Designing a minibinder against a DUF2187 protein from Acinetobacter

How does a small protein recognize a surface where greasy side chains, polar groups and charges lie close together? Covering the greasy parts is favorable, but any polar group stripped of water along the way needs a new partner. That is the problem posed by this site on the target, a DUF2187 domain-containing protein from Acinetobacter.

The target sequence: MELESTEDFLIGDTVVLDTAVLSATLKPFEGIYNVLEVYENTVCVLIELGTLTLNKKFVRHATVAELHAKRRLTEAEHAVAEVS

The starting binder, 87 residues long: MSEEEAKKAVRLIFKAAGLGIDAIKVKKEDDDDSLIKVPKLEEEKARKIRRVFHKNIPNLFVLIRPRKNHTEIFISSKELKEWLKQQ

Computed backbone of the complex, before any changes:
Amino acid sequence: MELESTEDFLIGDTVVLDTAVLSATLKPFEGIYNVLEVYENTVCVLIELGTLTLNKKFVRHATVAELHAKRRLTEAEHAVAEVS
Amino acid sequence: MSEEEAKKAVRLIFKAAGLGIDAIKVKKEDDDDSLIKVPKLEEEKARKIRRVFHKNIPNLFVLIRPRKNHTEIFISSKELKEWLKQQ
């Protein structure tokens, strides 16, 4: 039912994890990560502890605000950054 | 998911990756996720495991962590059960 994201990723892209639907294990990964490998329906990202492979729908490109903050921002945090 | 279900899943994953592995230790470090400890994997073997998830991982995550004497693989337990039904 839910359509997958069609966002394209390239090796080296800066991304964040969209953890709204992910397990508690992944919620602490609030950083900006680099794409290491790109596959048909999944991506592998380089993290401090190793590699993480997950569905592309859980990954998105980091925003300019997130690049400046060096971490994933919530919708509320993005709204504040846009106003300022 | 039970320890035996997790062992079966890991065995199927390694088989799909073309890896023969007999010494799989599974521990439940968290109610939601399974921690699997395997003999230390060289990068080539880790890449083969990642390729399994390239093809057959709709809602599952796999975290691979190198350690001094072994490799740890964290897999989401709920999604792993779902993945098994599709195999």
């Amino acid at each position: 039912m839910e359509l997958e994201s069609t966002e394209d990723f390239l090796i080296g892209d800066t991304v964040v994890l969209d953890t709204a639907v992910l397990s508690a294990t992944l919620k602490p990964f609030e950083g900006i990560y680099n794409v290491l490998e790109v596959y048909e329906n999944t991506v592998c990202v380089l993290i401090e502890l190793g590699t993480l492979t997950l569905n592309k729908k859980f990954v998105r490109h980091a925003t300019v605000a997130e690049l400046h903050a060096k971490r994933r921002l919530t919708e509320a945090e993005h709204a504040v950054a846009e106003v300022s | 998911m039970s320890e035996e279900e997790a062992k079966k899943a890991v065995r199927l994953i390694f088989k799909a990756a073309g890896l023969g592995i007999d010494a799989i230790k599974v521990k439940k470090e968290d109610d939601d996720d399974s921690l699997i400890k395997v003999p230390k994997l060289e990068e080539e073997k880790a890449r083969k495991i990642r390729r399994v998830f390239h093809k057959n991982i709709p809602n599952l995550f796999v975290l691979i962590r190198p350690r001094k004497n072994h490799t740890e693989i964290f897999i989401s337990s709920k999604e792993l059960k779902e993945w098994l039904k599709q195999q």

All structures and outcomes here are computed predictions, not laboratory measurements. Each trial changes binder residues in the best design so far and is compared with that design.

1. What do N59V and F61L do together? Loop residue Asn59 grazes target Phe58, while Phe61, on the binder's third strand, rests against target Ser23, Thr25, Leu26 and Leu52. The pair comes out far behind in the prediction, with no reliable bound structure. Leucine may fill the hydrophobic patch less well than the aromatic ring, though the loop change could also be responsible.

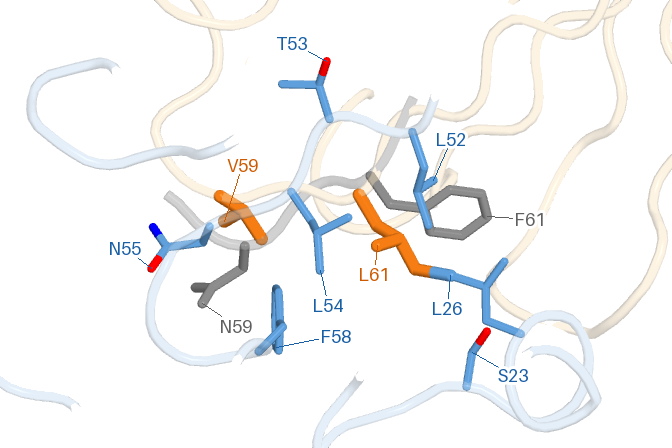
F61L and N59V near target Leu26, Leu52, Asn55 and Phe58, with old side chains gray, new ones orange and target residues blue. The close-ups each come from a single predicted structure, whose polar contacts are dashed; the text goes by what most predictions agree on, which may be fewer bonds.

2. How does V62N fare? Val62, on the third strand, forms a backbone-to-backbone hydrogen bond with target Thr53. Predicted affinity is far lower, and the binder cannot be placed with confidence. Asparagine favors strands less than valine does, so it may unsettle the pairing in this design even though the bond involves no side chain.

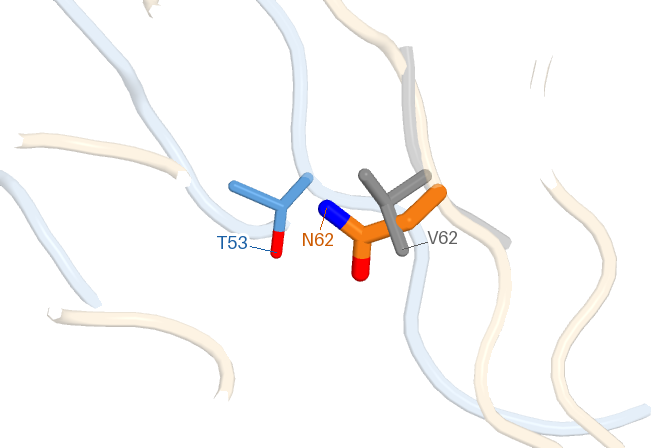
V62N beside target Thr53.

3. What follows from H70T? His70 lies in a binder loop and has no lasting contact with the target. The variant comes out about level in the prediction and is not kept. Threonine finds no steady partner either, which probably explains the indifference.

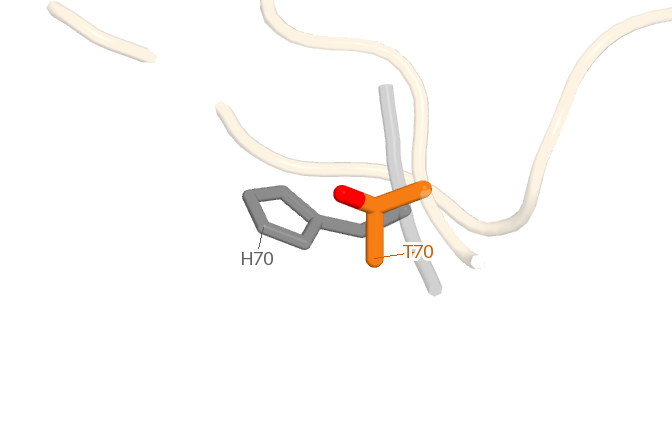
H70T, with no target residue near enough to draw.

4. What if D30P, R50M, F53L and L63E are made at once? Asp30, on the first strand, has no steady target contact. On the second helix, Arg50 forms a salt bridge with target Glu37 and leans on target Cys44, and Phe53 skims target Thr42 and Thr53. Leu63, on the third strand, meets target Ile47 and Leu52. The result is far inferior by the score, with no dependable pose. Removing a salt bridge, putting a charge against hydrocarbon and inserting proline into a strand are all plausible causes that this trial cannot separate.

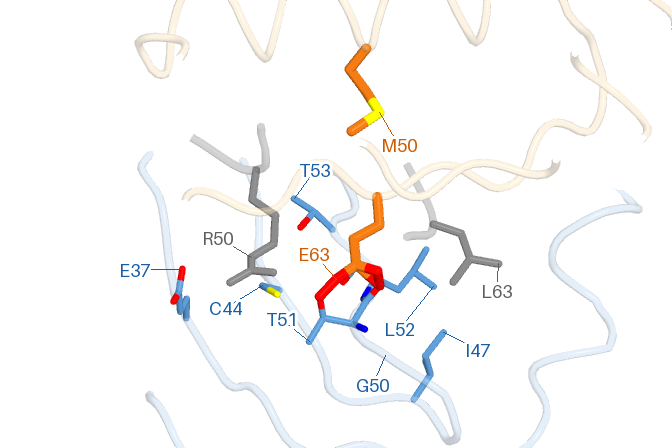
L63E and R50M with target Glu37, Cys44, Ile47 and Leu52.

5. How does the binder take I57V with L63F? Loop residue Ile57 makes no regular contact, and Leu63 sits against target Ile47 and Leu52. This variant falls far behind in the prediction, and its placement is uncertain. Phenylalanine may be the wrong shape for leucine's space, although I57V could instead have disturbed the binder's own packing.

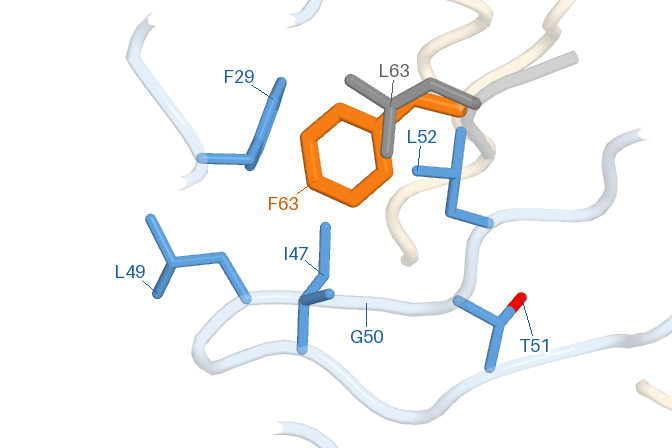
L63F among target Phe29, Ile47, Leu49 and Leu52.

6. What is the effect of V62H? Val62 pairs through its backbone with target Thr53. Predicted affinity is much lower, and no convincing complex emerges. As with asparagine, the starting design may depend on valine's preference for strands, but there are no contacts to confirm this.

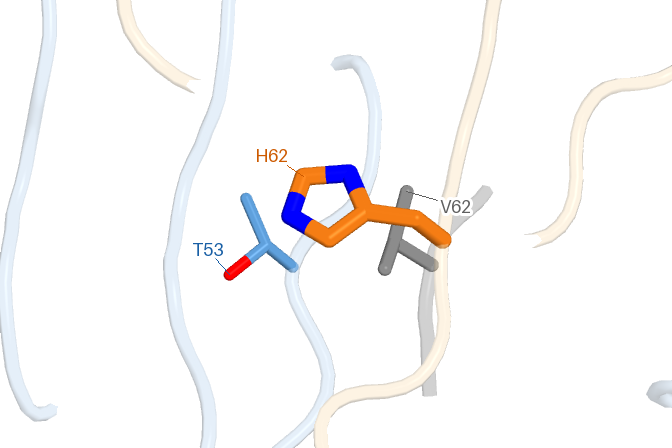
V62H next to target Thr53.

7. Where do D33L and R65I lead? Asp33, on the second strand, hydrogen-bonds to target Thr25, and Arg65, on the third, lies against target Leu49. The pair comes out ahead in the prediction, and both changes are carried forward. Leu33 now rests on target Thr25, and Ile65 on target Leu49. Nonpolar side chains probably suit a threonine methyl group and a leucine, and cost less to remove from water than charges do. Either change could account for the gain.

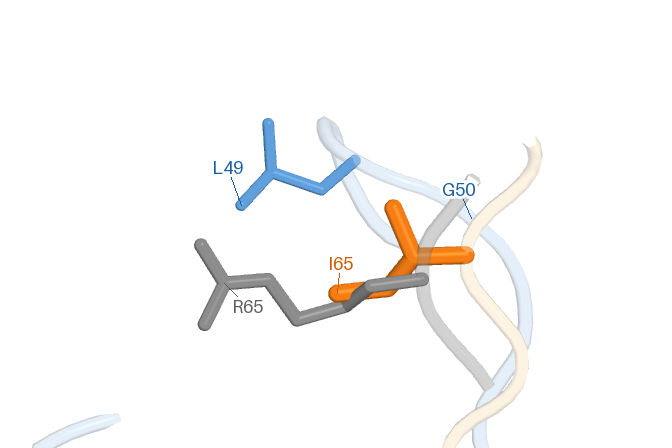
R65I with target Leu49 and Gly50.

8. What happens with D32A and L60H? Both positions are in binder loops, where Asp32 brushes target Thr25 and Leu60 lightly meets target Thr53, Leu54 and Asn55. By the score the variant is far inferior, and it has no trustworthy pose. Such faint contacts do not explain so large a loss; an effect on loop shape is one possibility.

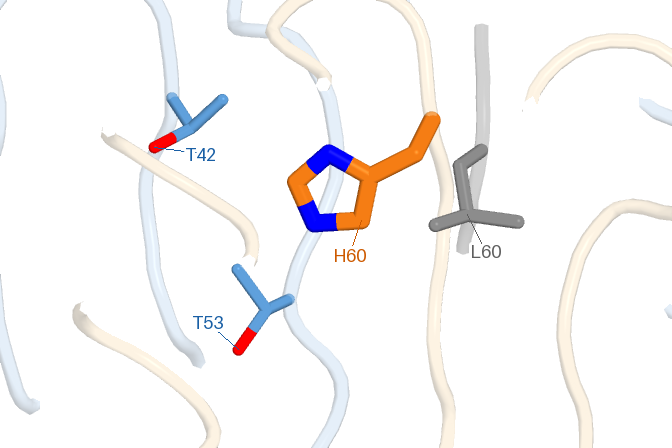
L60H near target Thr42 and Thr53.

9. What does the charge reversal K48E do? Lys48, on the second helix, has no consistent target partner. Predicted affinity is far lower, with no settled binding arrangement. Direct contacts offer no explanation. Added negative charge might disfavor a helix that faces target Glu37, or upset interactions within the binder.

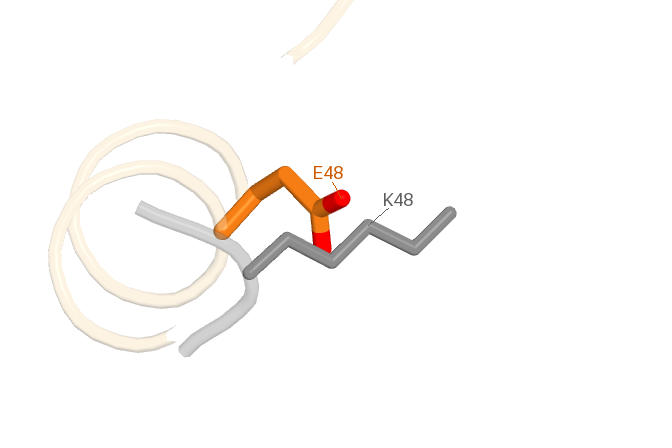
K48E, with no target residue within drawing range.

10. How does H54A compare? His54, on the second helix, lies against target Tyr39. Alanine is superior by the score and joins the best design so far. It still touches that tyrosine, while binder Pro58 gains contact with target Asn41 and binder Asn59 hydrogen-bonds to target Asn55. Target Glu37 loses its packing and salt bridge with binder Arg47, but also the nearby like charge of binder Glu43. The smaller side chain may let the helix and the following loop settle more comfortably on the target.

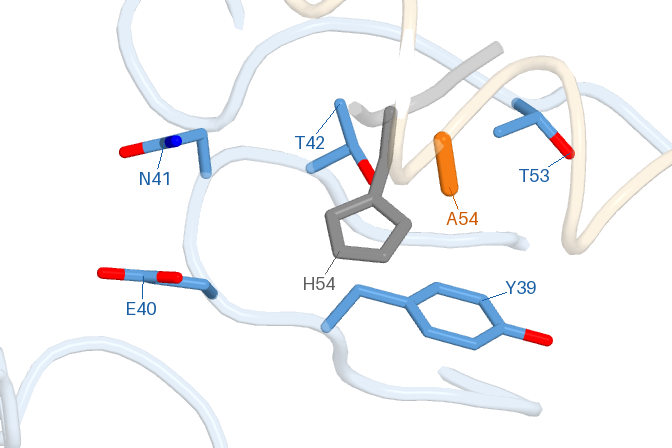
H54A with target Tyr39, Asn41 and Thr42.

11. What comes of D30H with V62Y? In the best design so far, Asp30 hydrogen-bonds to target Thr25 and Val62 pairs with the backbone of target Thr53. Predicted affinity is essentially unchanged, so neither change is kept. Tyr62 preserves the backbone bond and adds packing against that threonine, whereas His30 only grazes target Thr25. Binder Arg50 reaches target Tyr39, and binder Glu43 again nears target Glu37. Gains and losses may cancel, and valine is evidently replaceable in this setting.

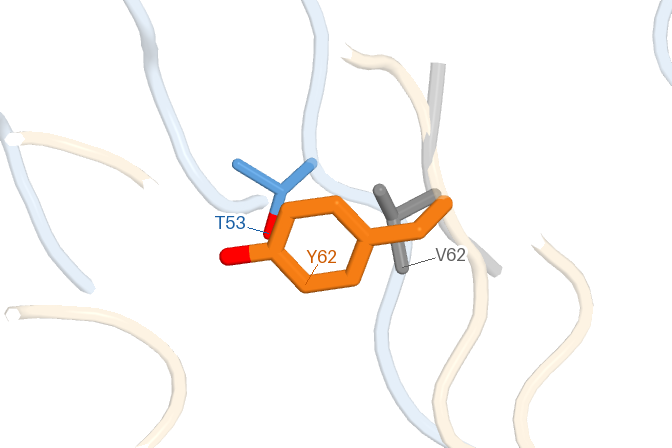
V62Y alongside target Thr53.

12. What results from combining R50K, F61V, V62S and I64N? Arg50 bridges to target Glu37 and touches target Thr51, and Phe61 sits among target Leu22, Leu26, Leu52 and Leu54. Val62 and Ile64 pair with the backbones of target Thr53 and Thr51, respectively. The combination lands far behind in the prediction, without a credible pose. Shrinking the aromatic residue while replacing two good strand formers probably undermines the third strand, but no single change can be blamed.

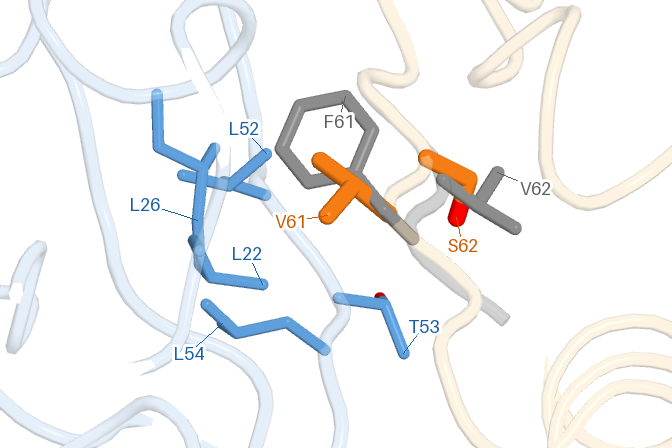
F61V and V62S with target Leu22, Leu26, Leu52, Thr53 and Leu54.

13. How do L33Y and A54K fare? Leu33 contacts target Thr25, and Ala54 contacts target Tyr39. Predicted affinity is much lower, and the binder's position is unresolved. Both replacements are larger, so crowding is a reasonable guess. It would fit the advantage of alanine over histidine at position 54, though the tyrosine may contribute too.

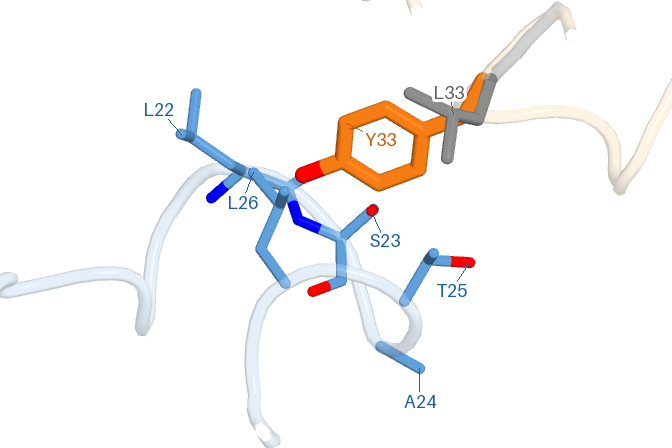
L33Y laid onto the earlier design's pose, with target residues Leu22 through Leu26.

14. What if A23R accompanies V62H? Loop residue Ala23 has no stable target contact, and Val62 still pairs with target Thr53. The variant comes out ahead in the prediction, and both changes stay. His62 keeps the backbone bond and also lies against the threonine, while Arg23 finds no steady partner. Binder Pro58 loses contact with target Asn41, as does binder Phe61 with target Leu52. Since V62H alone falls far behind in trial 6, context seems decisive: the changes adopted since then, or Arg23 indirectly, may stabilize an arrangement that accommodates the ring.

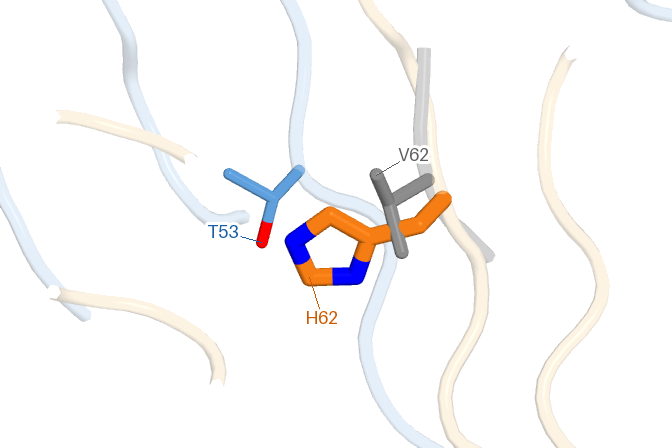
V62H and target Thr53.

15. What do S34V, K48R, N59D and S77A do as a set? Asn59 hydrogen-bonds to target Asn55. Ser34 on the second strand, Lys48 on the second helix and Ser77 on the third helix lack regular target contacts. Predicted affinity is higher, and all four changes are retained. Asp59 keeps the hydrogen bond and adds a salt bridge to target Lys57, and binder Phe61 regains target Leu52. The new charge pair is the most visible explanation, but the other changes, still without steady contacts, could help through the fold.

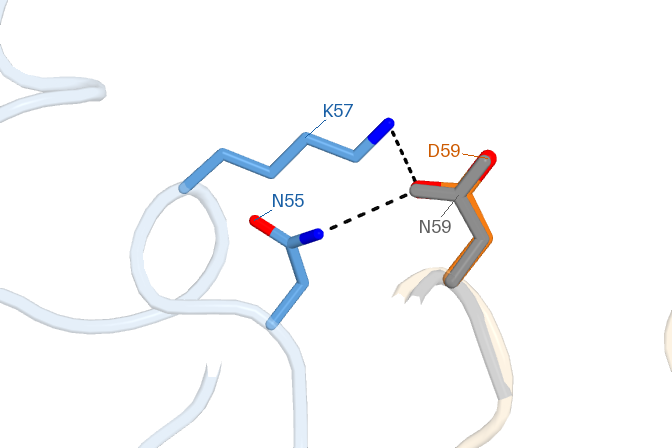
N59D with target Asn55 and Lys57.

16. How does the design respond to R50Y and I64S? Arg50 forms its salt bridge with target Glu37 and lies against target Tyr39 and Cys44, while Ile64 pairs with the backbone of target Thr51. The variant is far inferior by the score. Ser64 retains the backbone bond, but Tyr50 merely skims target Tyr39 and Thr51. Binder Arg51 also parts from target Tyr39, and binder Leu63 from target Phe29. Losing the arginine's charge and packing is the likeliest cause, though serine may also loosen the strand.

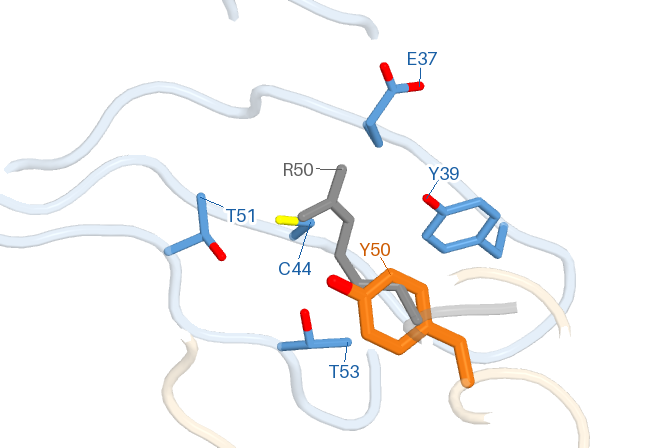
R50Y with target Glu37, Tyr39, Cys44 and Thr51.

17. What is the outcome of R51M with P58S? Arg51, on the second helix, rests on target Tyr39, and loop residue Pro58 hydrogen-bonds through its backbone to target Asn55. The pair comes out far behind in the prediction, although both replacements keep those contacts. Binder Leu60 gains a backbone bond to target Asn55 and contact with target Phe58, and binder Glu43 is no longer close to target Glu37. However, binder Asp59 loses its hydrogen bond to target Asn55, and binder Arg50 leaves target Cys44. These mixed shifts do not clearly explain the loss; the loop may miss proline's rigidity.

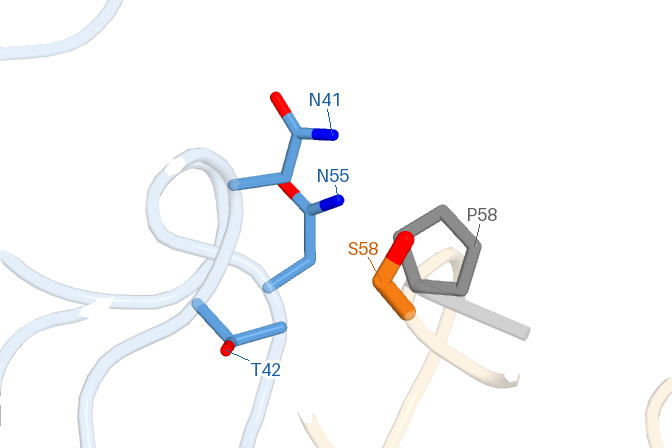
P58S near target Asn41, Thr42 and Asn55.

The best design overall comes from trial 15, and its predicted affinity is far higher than that of the start. It carries A23R, D33L, S34V, K48R, H54A, N59D, V62H, R65I and S77A, and its interface is modelled with confidence.

Its sequence: MSEEEAKKAVRLIFKAAGLGIDRIKVKKEDDDLVLIKVPKLEEEKARRIRRVFAKNIPDLFHLIIPRKNHTEIFISAKELKEWLKQQ

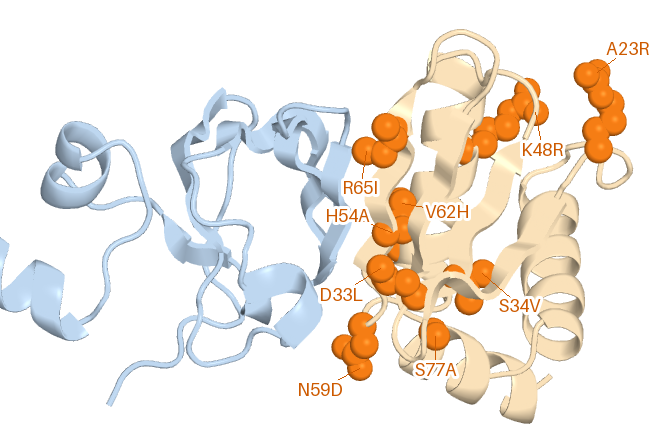
The whole final complex, with the target pale blue, the binder pale orange and side chains that differ from the start as orange spheres.

The predictions favor a binder strand that pairs with target Thr53 and Thr51 through the backbones of positions 62 and 64, flanked by hydrophobic side chains. Binder Phe61 covers target Thr25, Leu26, Leu52 and Leu54, Leu63 meets target Phe29 and Leu52, and Ile65 meets target Leu49. From the second strand, Leu33 adds contact with target Thr25. Histidine or tyrosine can occupy position 62 in the later designs, although histidine and asparagine fare poorly in the starting one.

Around this strand, the favored design offers complementary charges: Arg50 for target Glu37, and Asp59 for target Lys57, with a hydrogen bond to target Asn55. It places a small alanine at 54 and an arginine at 51 against target Tyr39, and keeps Pro58 and Leu60 in the loop. The predictions argue against glutamate at 48. Less firmly, because these changes come in combinations, they also argue against replacing Arg50, shrinking Phe61, putting a charge or a ring at 63, making 64 polar, or adding bulk at 33 and 54.